Side-chain replacements in a minibinder against a Bacteroidota protein

The target was a tRNA(Ile)-lysidine/2-thiocytidine synthase N-terminal domain-containing protein from Bacteroidota.

Target sequence: MMEIPFNKNYSKWFVTDVIKAIEKYEMIPEGSNISVALSGGKDSITLLYILKYLQKYSHLSFHLSAIHIKTFSDYDSSVLSNYCESLEVPYFEDRLDTGGRQMKKSVCYMCARLKRGAMSRMLAEKGIDRAAFGHHATDVAETFLMNIFENKKSGSFSPVVGVPGSKLKIIRPMIYLEESLITKLHKSLNLPLLDQSCDYGECNVRKDYKSLIGLMEDKLGKKNLALRITASLENVDQTNLWKQ

Starting binder sequence: MDVTPDDSIEELVEAHREVLRNSPDFRYSEEEIEKLADELEDGLEVLPSPKDRLAVVQIVAAEDGNYLFQ

Modelled complex:
Amino acid sequence: MMEIPFNKNYSKWFVTDVIKAIEKYEMIPEGSNISVALSGGKDSITLLYILKYLQKYSHLSFHLSAIHIKTFSDYDSSVLSNYCESLEVPYFEDRLDTGGRQMKKSVCYMCARLKRGAMSRMLAEKGIDRAAFGHHATDVAETFLMNIFENKKSGSFSPVVGVPGSKLKIIRPMIYLEESLITKLHKSLNLPLLDQSCDYGECNVRKDYKSLIGLMEDKLGKKNLALRITASLENVDQTNLWKQ
Amino acid sequence: MDVTPDDSIEELVEAHREVLRNSPDFRYSEEEIEKLADELEDGLEVLPSPKDRLAVVQIVAAEDGNYLFQ
Repeated sequence: MMEIPFNKNYSKWFVTDVIKAIEKYEMIPEGSNISVALSGGKDSITLLYILKYLQKYSHLSFHLSAIHIKTFSDYDSSVLSNYCESLEVPYFEDRLDTGGRQMKKSVCYMCARLKRGAMSRMLAEKGIDRAAFGHHATDVAETFLMNIFENKKSGSFSPVVGVPGSKLKIIRPMIYLEESLITKLHKSLNLPLLDQSCDYGECNVRKDYKSLIGLMEDKLGKKNLALRITASLENVDQTNLWKQ
Repeated sequence: MDVTPDDSIEELVEAHREVLRNSPDFRYSEEEIEKLADELEDGLEVLPSPKDRLAVVQIVAAEDGNYLFQ
């Protein structure tokens, strides 16, 4: 049996910032039905812990479940079902059905999109109205820089977005947390991990931008640039935006 | 976006092109639109289920070309 601590020493690391994001963007209306996109990586595993903590110990009132989409049906995902059982969270599992087909181009982010599509369909069929993703401020910053330099696009992804044609909304409750804090929580709480490599190779471009942020922090003598970039998206100078 | 499970992959990809052309948030070049459409087509071709294809198109429309993983 997995032992998951729920003590106030660790909650101080996340409660204020997670609740701040949830309330600012109205991510969790009273009684909402939320499922965590449980990929099994550090971020999703920690997100489930955080939401379970808030379900038990905060003013928020919501239903919580977790969903995992398998891409290759021969790996063992029991670490995830056991984790959910220990948290008393319903666990749903389905498979991305490709019929044995492979993409002609190995594109890491399209694989993620295919998984999110299968998850969105399954959640909509279950009447679940929120899918919670483990994206964080470091992801925001990386996507912002990638959008700027790769696509000449000024922006990143939203804390909340509706899925067209569906009642489902995607929420990102950890958007004010940086990756280093999530890593520290995961380790300190001794949370599990599903050890699964990316099937379509590594996303080297995102790794490059993560390294670039580190170099900028070193050069500028500043910490937490990812948090600063995230905050800047909420502090836009409307009078100096160029005409689109 | 008006798409249904009955739409062919070609129809779904064309619907996505129209989303990109009409984006209120970003002006895509035709080259960028075709690159994104080709990527979507490649992804949709591995999904035998029309419901899964539709769900992917809806998710991709929500992401508006942003780089997201996991």

All structures and effects on binding were computed by a structure prediction model, and none was measured.

1. D25L and Q70P together gave higher predicted affinity than the starting design, and this candidate became the incumbent. Binder loop residue 25 lost its backbone hydrogen bond to target Gln244, while Pro70 rested against target Tyr109, a pairing that suits proline's nonpolar ring. Binder Phe26 gained contact with target Ser154 and Gly155, and the backbone of binder Arg27 bonded to target Lys153. Neither replacement could be credited alone.

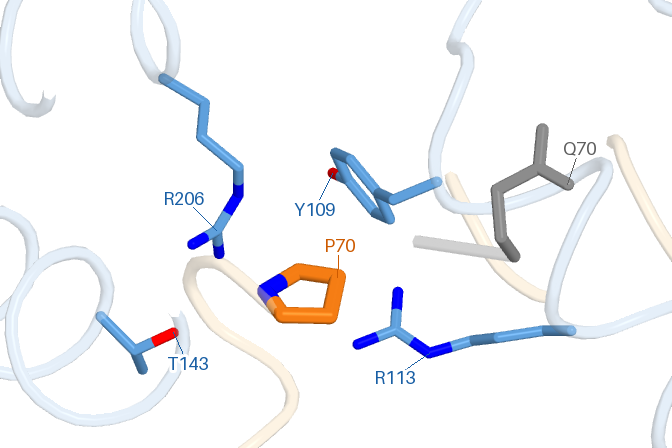
Q70P near target Tyr109, Arg113, Thr143 and Arg206, with the old side chain in gray, the new one in orange and target residues in blue. Only one of the repeated predictions is pictured each time, with dashes for its possible hydrogen bonds; the text goes by what most predictions agree on, which may be fewer bonds.

2. N66D with L68Y left predicted affinity about the same, so the incumbent stayed. In the binder's C-terminal loop, Asp66 kept the contact with target Phe157 and added a salt bridge to target Arg172. Residue 68 moved from target Lys153 to Met146, Glu150 and Asn151, while binder Phe69 lost target Met146. The loop appeared to have traded contacts without net benefit.

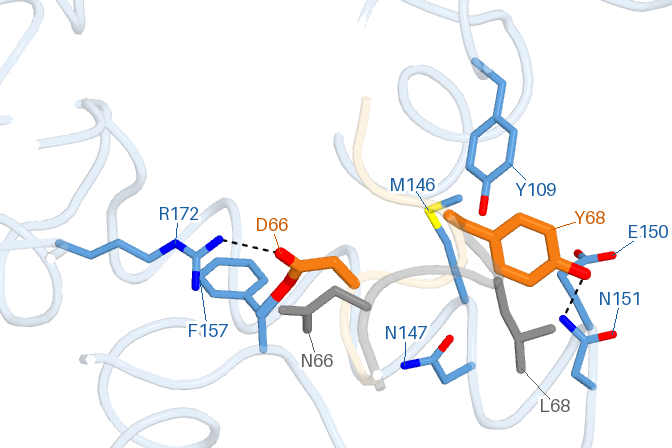
L68Y and N66D, with target Met146, Glu150, Asn151, Phe157 and Arg172.

3. With V60P and E63Y, the modelled interface deteriorated sharply, and both were discarded. Binder Val60, in helix 3, had lain against target Arg113, and binder Glu63 had formed salt bridges with target Arg113 and Arg116. Pro60 made no stable contact, and Tyr63 only grazed target Pro164. Proline disrupts helical hydrogen bonding and tyrosine lacks the charge to pair with arginine, so either could have been responsible.

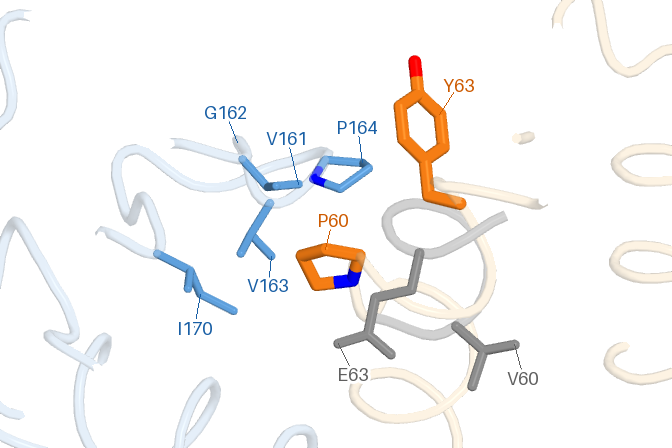
E63Y and V60P, with target Val161, Gly162, Val163, Pro164 and Ile170.

4. P48S made no appreciable difference to predicted affinity and was not adopted. Binder Pro48, in the loop before helix 3, had sat against target Asp97 and Thr98. Serine, which offers a hydroxyl and a free backbone NH, formed hydrogen bonds with target Asp97, Gly99 and Arg101. These may only have offset the loss of proline's rigidity and nonpolar contact.

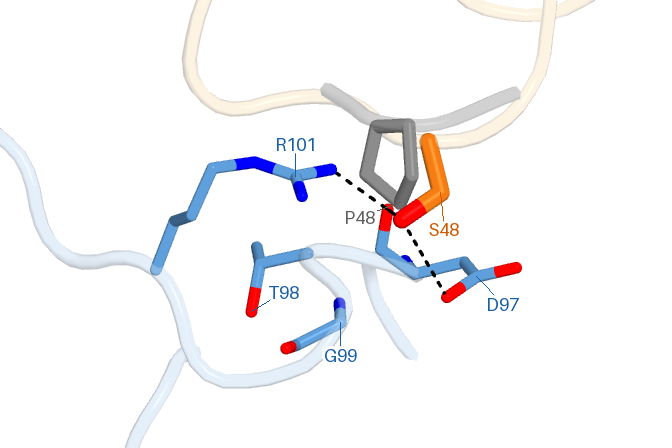
P48S beside target Asp97, Thr98, Gly99 and Arg101.

5. The combination of S23D, K51S and Q58R lowered predicted affinity and was dropped. Binder residue 23 had no stable target contact in either form, and residue 51 remained at the fringe of target Arg121. Arg58, in helix 3, extended the glutamine's contact with target Pro164 to Gly165. Elsewhere, binder Phe26 lost target Ser154 and Gly155, and binder Arg27 lost target Gln244. The contacts at the replaced positions did not explain the decline.

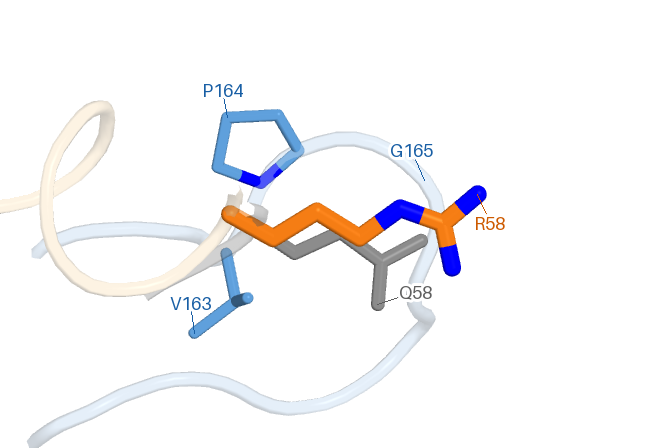
Q58R beside target Val163, Pro164 and Gly165.

6. Predicted affinity was lower with Y28D, and the tyrosine was retained. This binder loop residue had lain against target Lys153, whereas aspartate made no lasting contact despite its complementary charge. Binder Phe26 and Arg27 also lost contacts with the target's Lys153–Gly155 stretch. The aromatic ring probably supplied a surface for the lysine's aliphatic chain and helped position its own loop.

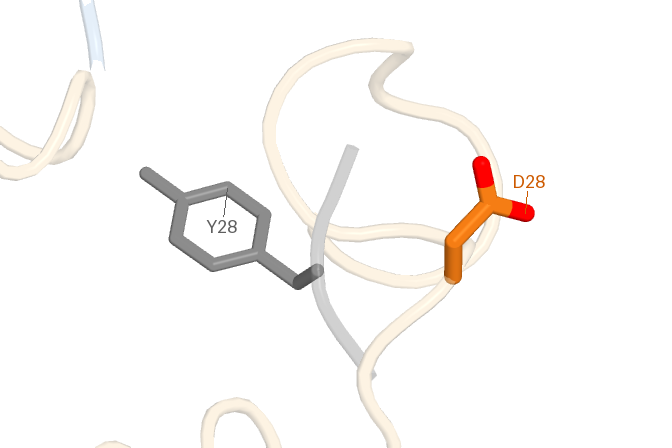
Y28D, with no target residue close enough to be drawn.

7. E39D, P48S and N66D together improved the modelled interface, making this candidate the incumbent. In binder helix 2, Asp39 preserved the glutamate's hydrogen bond and contact with target Tyr109 and added a salt bridge to target Lys105. Ser48 bonded to the target loop as in candidate 4, while Asp66 touched the target only lightly. Binder Phe26 and Ile59 gained target Asn147 and Ile170, respectively. P48S had been neutral alone and N66D neutral in a pair, which suggested a role for E39D or for the combination, but E39D was not tested alone.

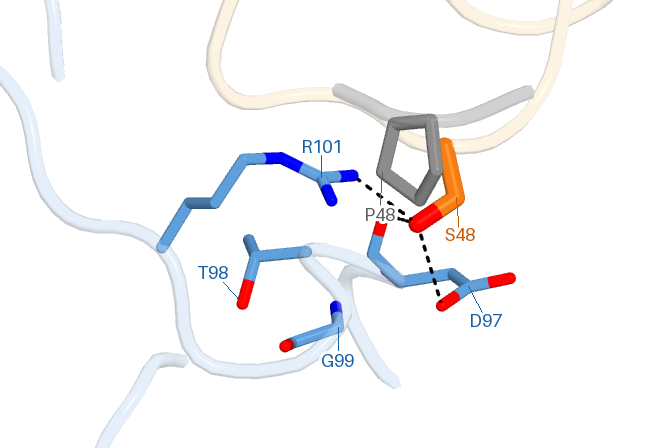
P48S with target Asp97, Thr98, Gly99 and Arg101.

8. L68Y on its own left the modelled interface essentially unchanged in quality, and leucine stayed. Binder Leu68 had rested on target Tyr109, whereas the larger tyrosine merely brushed target Tyr109, Asn147 and Asn151. Together with candidate 2, this suggested that the loop could accommodate an aromatic ring here without profiting from it.

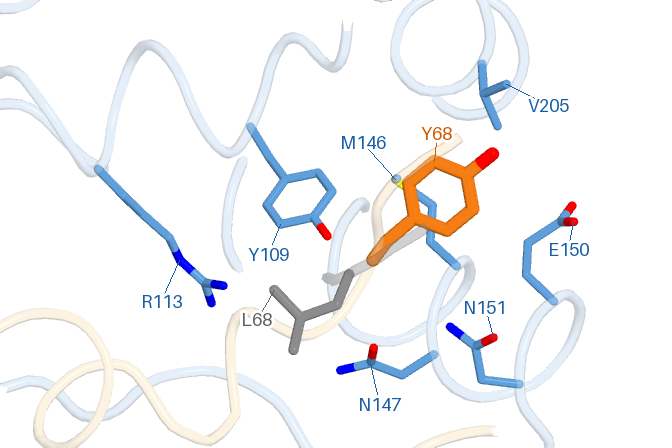
L68Y near target Tyr109, Met146, Asn147, Glu150 and Asn151.

9. A candidate carrying S48H and Y67K had lower predicted affinity and was set aside. Binder His48 kept the backbone pairing with target Asp97 but lost serine's other hydrogen bonds. In the binder's C-terminal loop, Tyr67 had covered target Met146 and Glu150, and lysine left that surface without pairing with the glutamate. Either the lost hydrogen bonds or the lost ring could have accounted for the result.

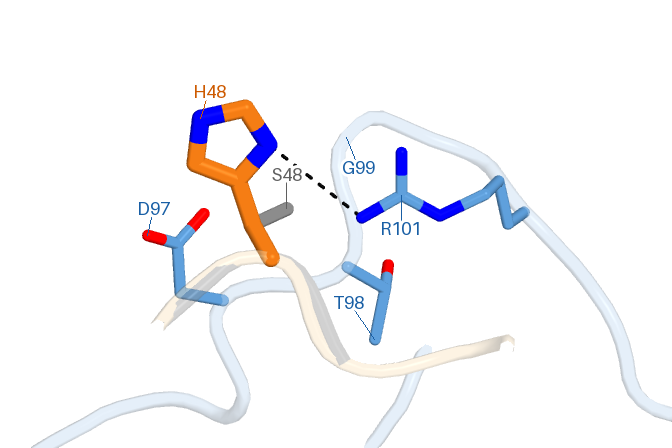
S48H beside target Asp97, Thr98, Gly99 and Arg101.

10. V46L, I59V and Y67Q produced much lower predicted affinity, and none was kept. Binder Val46, at the end of helix 2, had nestled among target Phe72, Thr98, Arg101, Gln102 and Met103. Leucine retained only Met103 and the backbone bond to Arg101. In binder helix 3, the shorter Val59 kept target Arg116 but no longer reached Val163 or Ile170, and binder Gln67 lost the tyrosine's contacts. The pose shifted, and binder Asp42 lost its bonds to the backbone of target Lys104 and Lys105. Poorer shape matching was a likely cause, though it could not be assigned to one site.

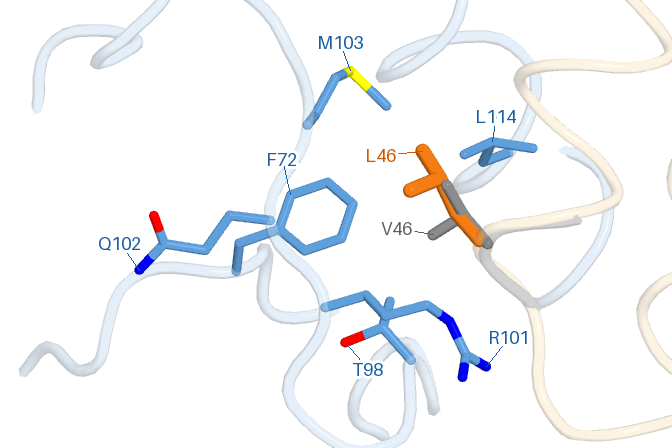
V46L among target Phe72, Thr98, Arg101, Gln102 and Met103.

11. The modelled interface deteriorated with E32D, which was not carried forward. Binder Glu32, in helix 2, had formed a salt bridge with target Lys153. Aspartate, with the same charge but one methylene fewer, had no stable partner, and binder Phe26 lost target Asn147, Ser154 and Gly155. Reach therefore appeared to matter at this position.

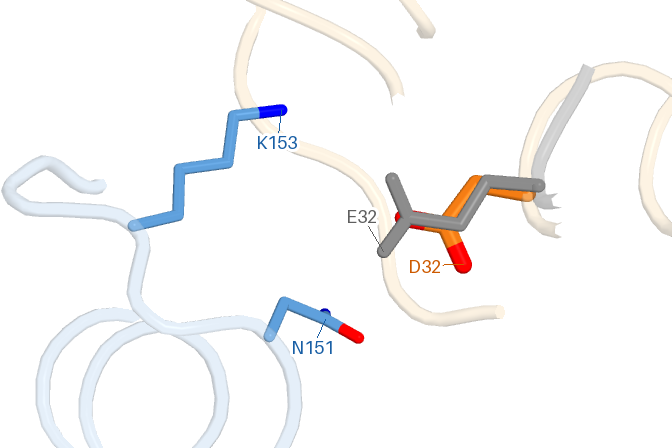
E32D near target Asn151 and Lys153.

12. R27K, E32Q and S48Y led to far lower predicted affinity, leaving the incumbent in place. Binder Lys27 lost the arginine's backbone bond to target Lys153 and its contact with target Gln244. Gln32, long enough but uncharged, exchanged the Lys153 salt bridge for a hydrogen bond to the backbone of target Asn151. Tyr48, like histidine, retained only the backbone pairing and contact with target Asp97. Binder Phe26 again lost contacts. The decline probably reflected several of these losses.

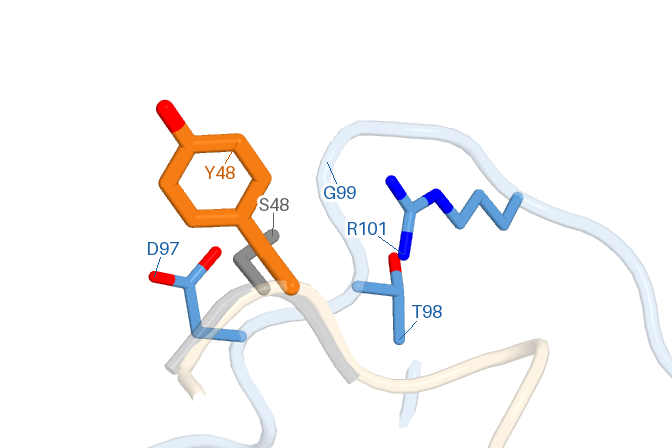
S48Y beside target Asp97, Thr98, Gly99 and Arg101.

13. Replacing two helix 3 residues, V56Y and I59L, caused a large deterioration of the modelled interface, and both were rejected. Binder Val56 had touched target Leu114, and tyrosine added target Arg113. Leu59 kept target Arg116 but exchanged Val163 and Ile170 for Gly117. Binder Ala55 lost target Gly117, and binder Asp39 lost its packing against target Tyr109. A bulky ring or a differently branched chain may have disturbed the seating of the helix.

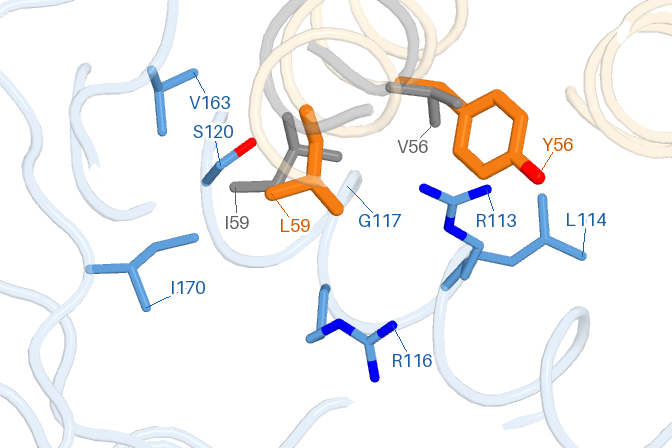
I59L and V56Y, with target Arg113, Leu114, Arg116, Gly117, Val163 and Ile170.

14. Predicted affinity was much lower with F26D, Y28D and A62V, so the incumbent stood. Binder Phe26 had spanned target Asn147 and Lys153–Gly155, and binder Tyr28 had adjoined target Lys153. Both aspartates only skimmed target Lys152, and binder Arg27 and Glu32 lost their bonds to target Lys153. In binder helix 3, Val62 kept target Val161 but traded Val163 for Pro164. Y28D had already been unfavorable alone, and the other replacements may have compounded its effect.

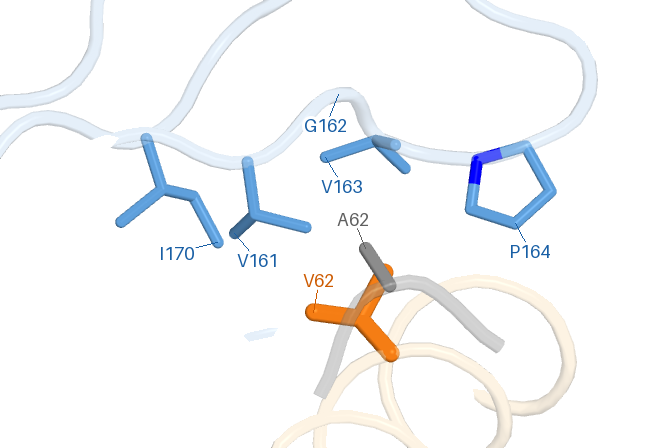
A62V near target Val161, Gly162, Val163, Pro164 and Ile170.

15. Q58R alone left predicted affinity about level and was not taken up. Binder Arg58 touched target Pro164 as well as Gly165, which glutamine already reached, but formed no salt bridge. The position appeared tolerant. Although the background differed, this suggested that S23D or K51S had contributed to the decline in candidate 5.

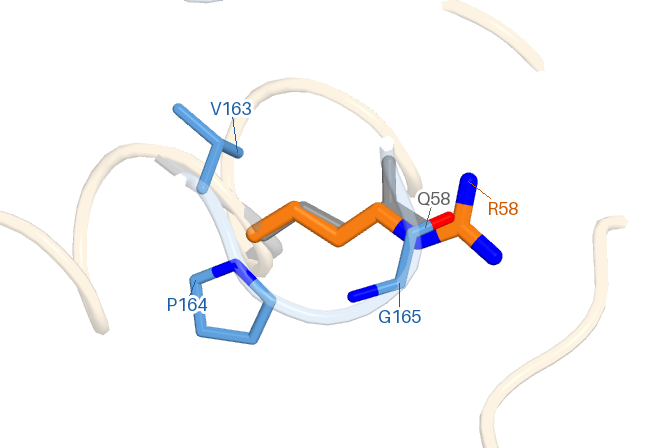
Q58R with target Val163, Pro164 and Gly165.

16. R27M lowered predicted affinity, and arginine was kept. Methionine preserved both the backbone bond to target Lys153 and the contact with target Gln244, so this binder residue's own contacts did not explain the outcome. Its neighbor Phe26 lost target Asn147 and Ser154, hinting that arginine helped maintain the loop's shape.

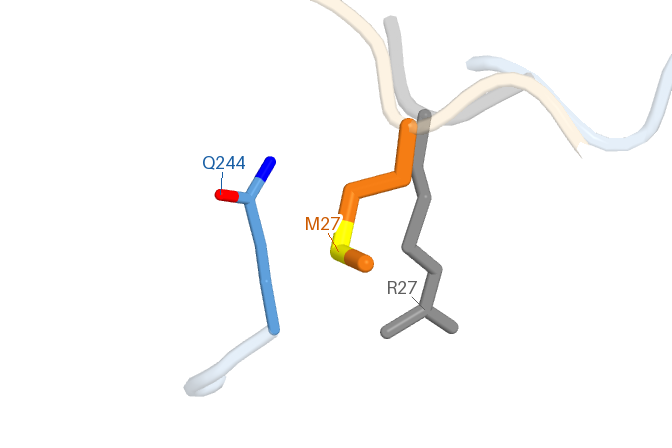
R27M beside target Gln244.

17. V60A gave higher predicted affinity, and this candidate became the incumbent. Binder Ala60 still touched target Arg113. Binder Val56 now reached that arginine too, Asp39 gained target Met110, and Ile59 exchanged target Ile170 for Ser120. Alanine is smaller than valine and, unlike the proline of candidate 3, favors helices, so it may have stabilized helix 3 or let it settle more closely.

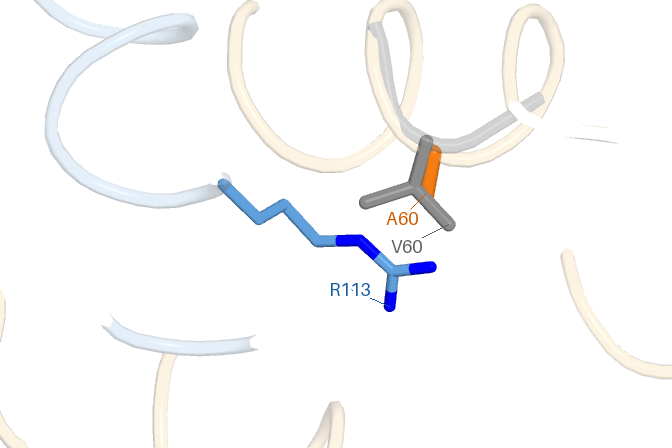
V60A beside target Arg113.

18. With Y28L and L68I, the modelled interface deteriorated, and the incumbent was retained. Binder Leu28 made only marginal contact with target Lys153, and Ile68 loosened the contact with target Tyr109. Binder Gly65 lost its backbone pairing with target Phe157, and binder Asp66 its salt bridge with target Arg116. The result was consistent with a preference for a ring at position 28, although L68I could also have contributed.

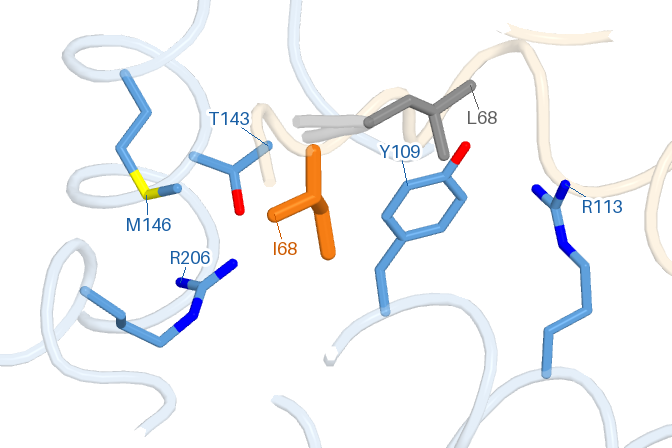
L68I near target Tyr109, Arg113, Thr143, Met146 and Arg206.

Candidate 17 was the best design overall, carrying D25L, E39D, P48S, V60A, N66D and Q70P. Its interface was modelled with confidence, and its predicted affinity was far higher than that of the starting design.

Final binder sequence: MDVTPDDSIEELVEAHREVLRNSPLFRYSEEEIEKLADDLEDGLEVLSSPKDRLAVVQIAAAEDGDYLFP

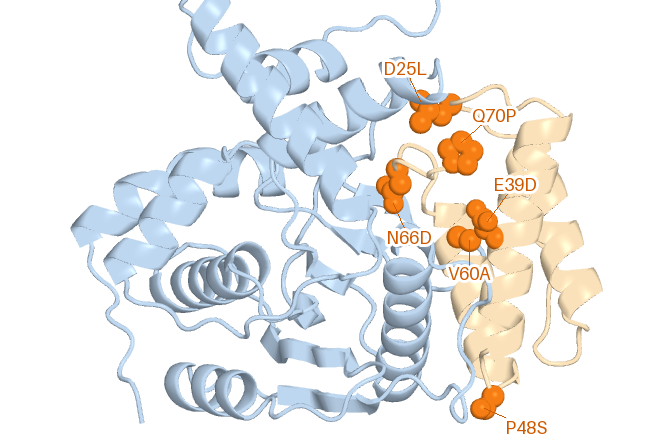
The final complex, with the target in pale blue, the binder in pale orange and side chains that differ from the start as orange spheres.

The predictions favored a binder with compact nonpolar side chains along helix 3: Ala55, Val56, Ile59, Ala60 and Ala62 lay against the target's Arg113–Arg121 helix and its Val161–Val163 stretch. Acidic binder residues complemented that basic helix, with Asp52 pairing with target Arg121, Glu63 with Arg113 and Arg116, and Asp66 with Arg116. On helix 2, binder Asp39 bonded to target Tyr109, Asp42 held the backbone of target Lys104 and Lys105, and Val46 fitted into the target's Thr98–Met103 loop. Binder Ser48, neutral when introduced alone, supplied hydrogen bonds to target Asp97, Gly99 and Arg101.

Around target Lys153, the predictions favored tyrosine at binder position 28, arginine at 27 and the length and charge of glutamate at 32, with aromatic Phe26 alongside. Binder Tyr67 covered target Met146 and Glu150. Y28D, R27M and E32D were each disfavored alone. Evidence from combined replacements also argued against proline at binder position 60, bulky residues at 48 and 56, altered branching or length at 46 and 59, and removal of the charge at 63 or the rings at 26 and 67.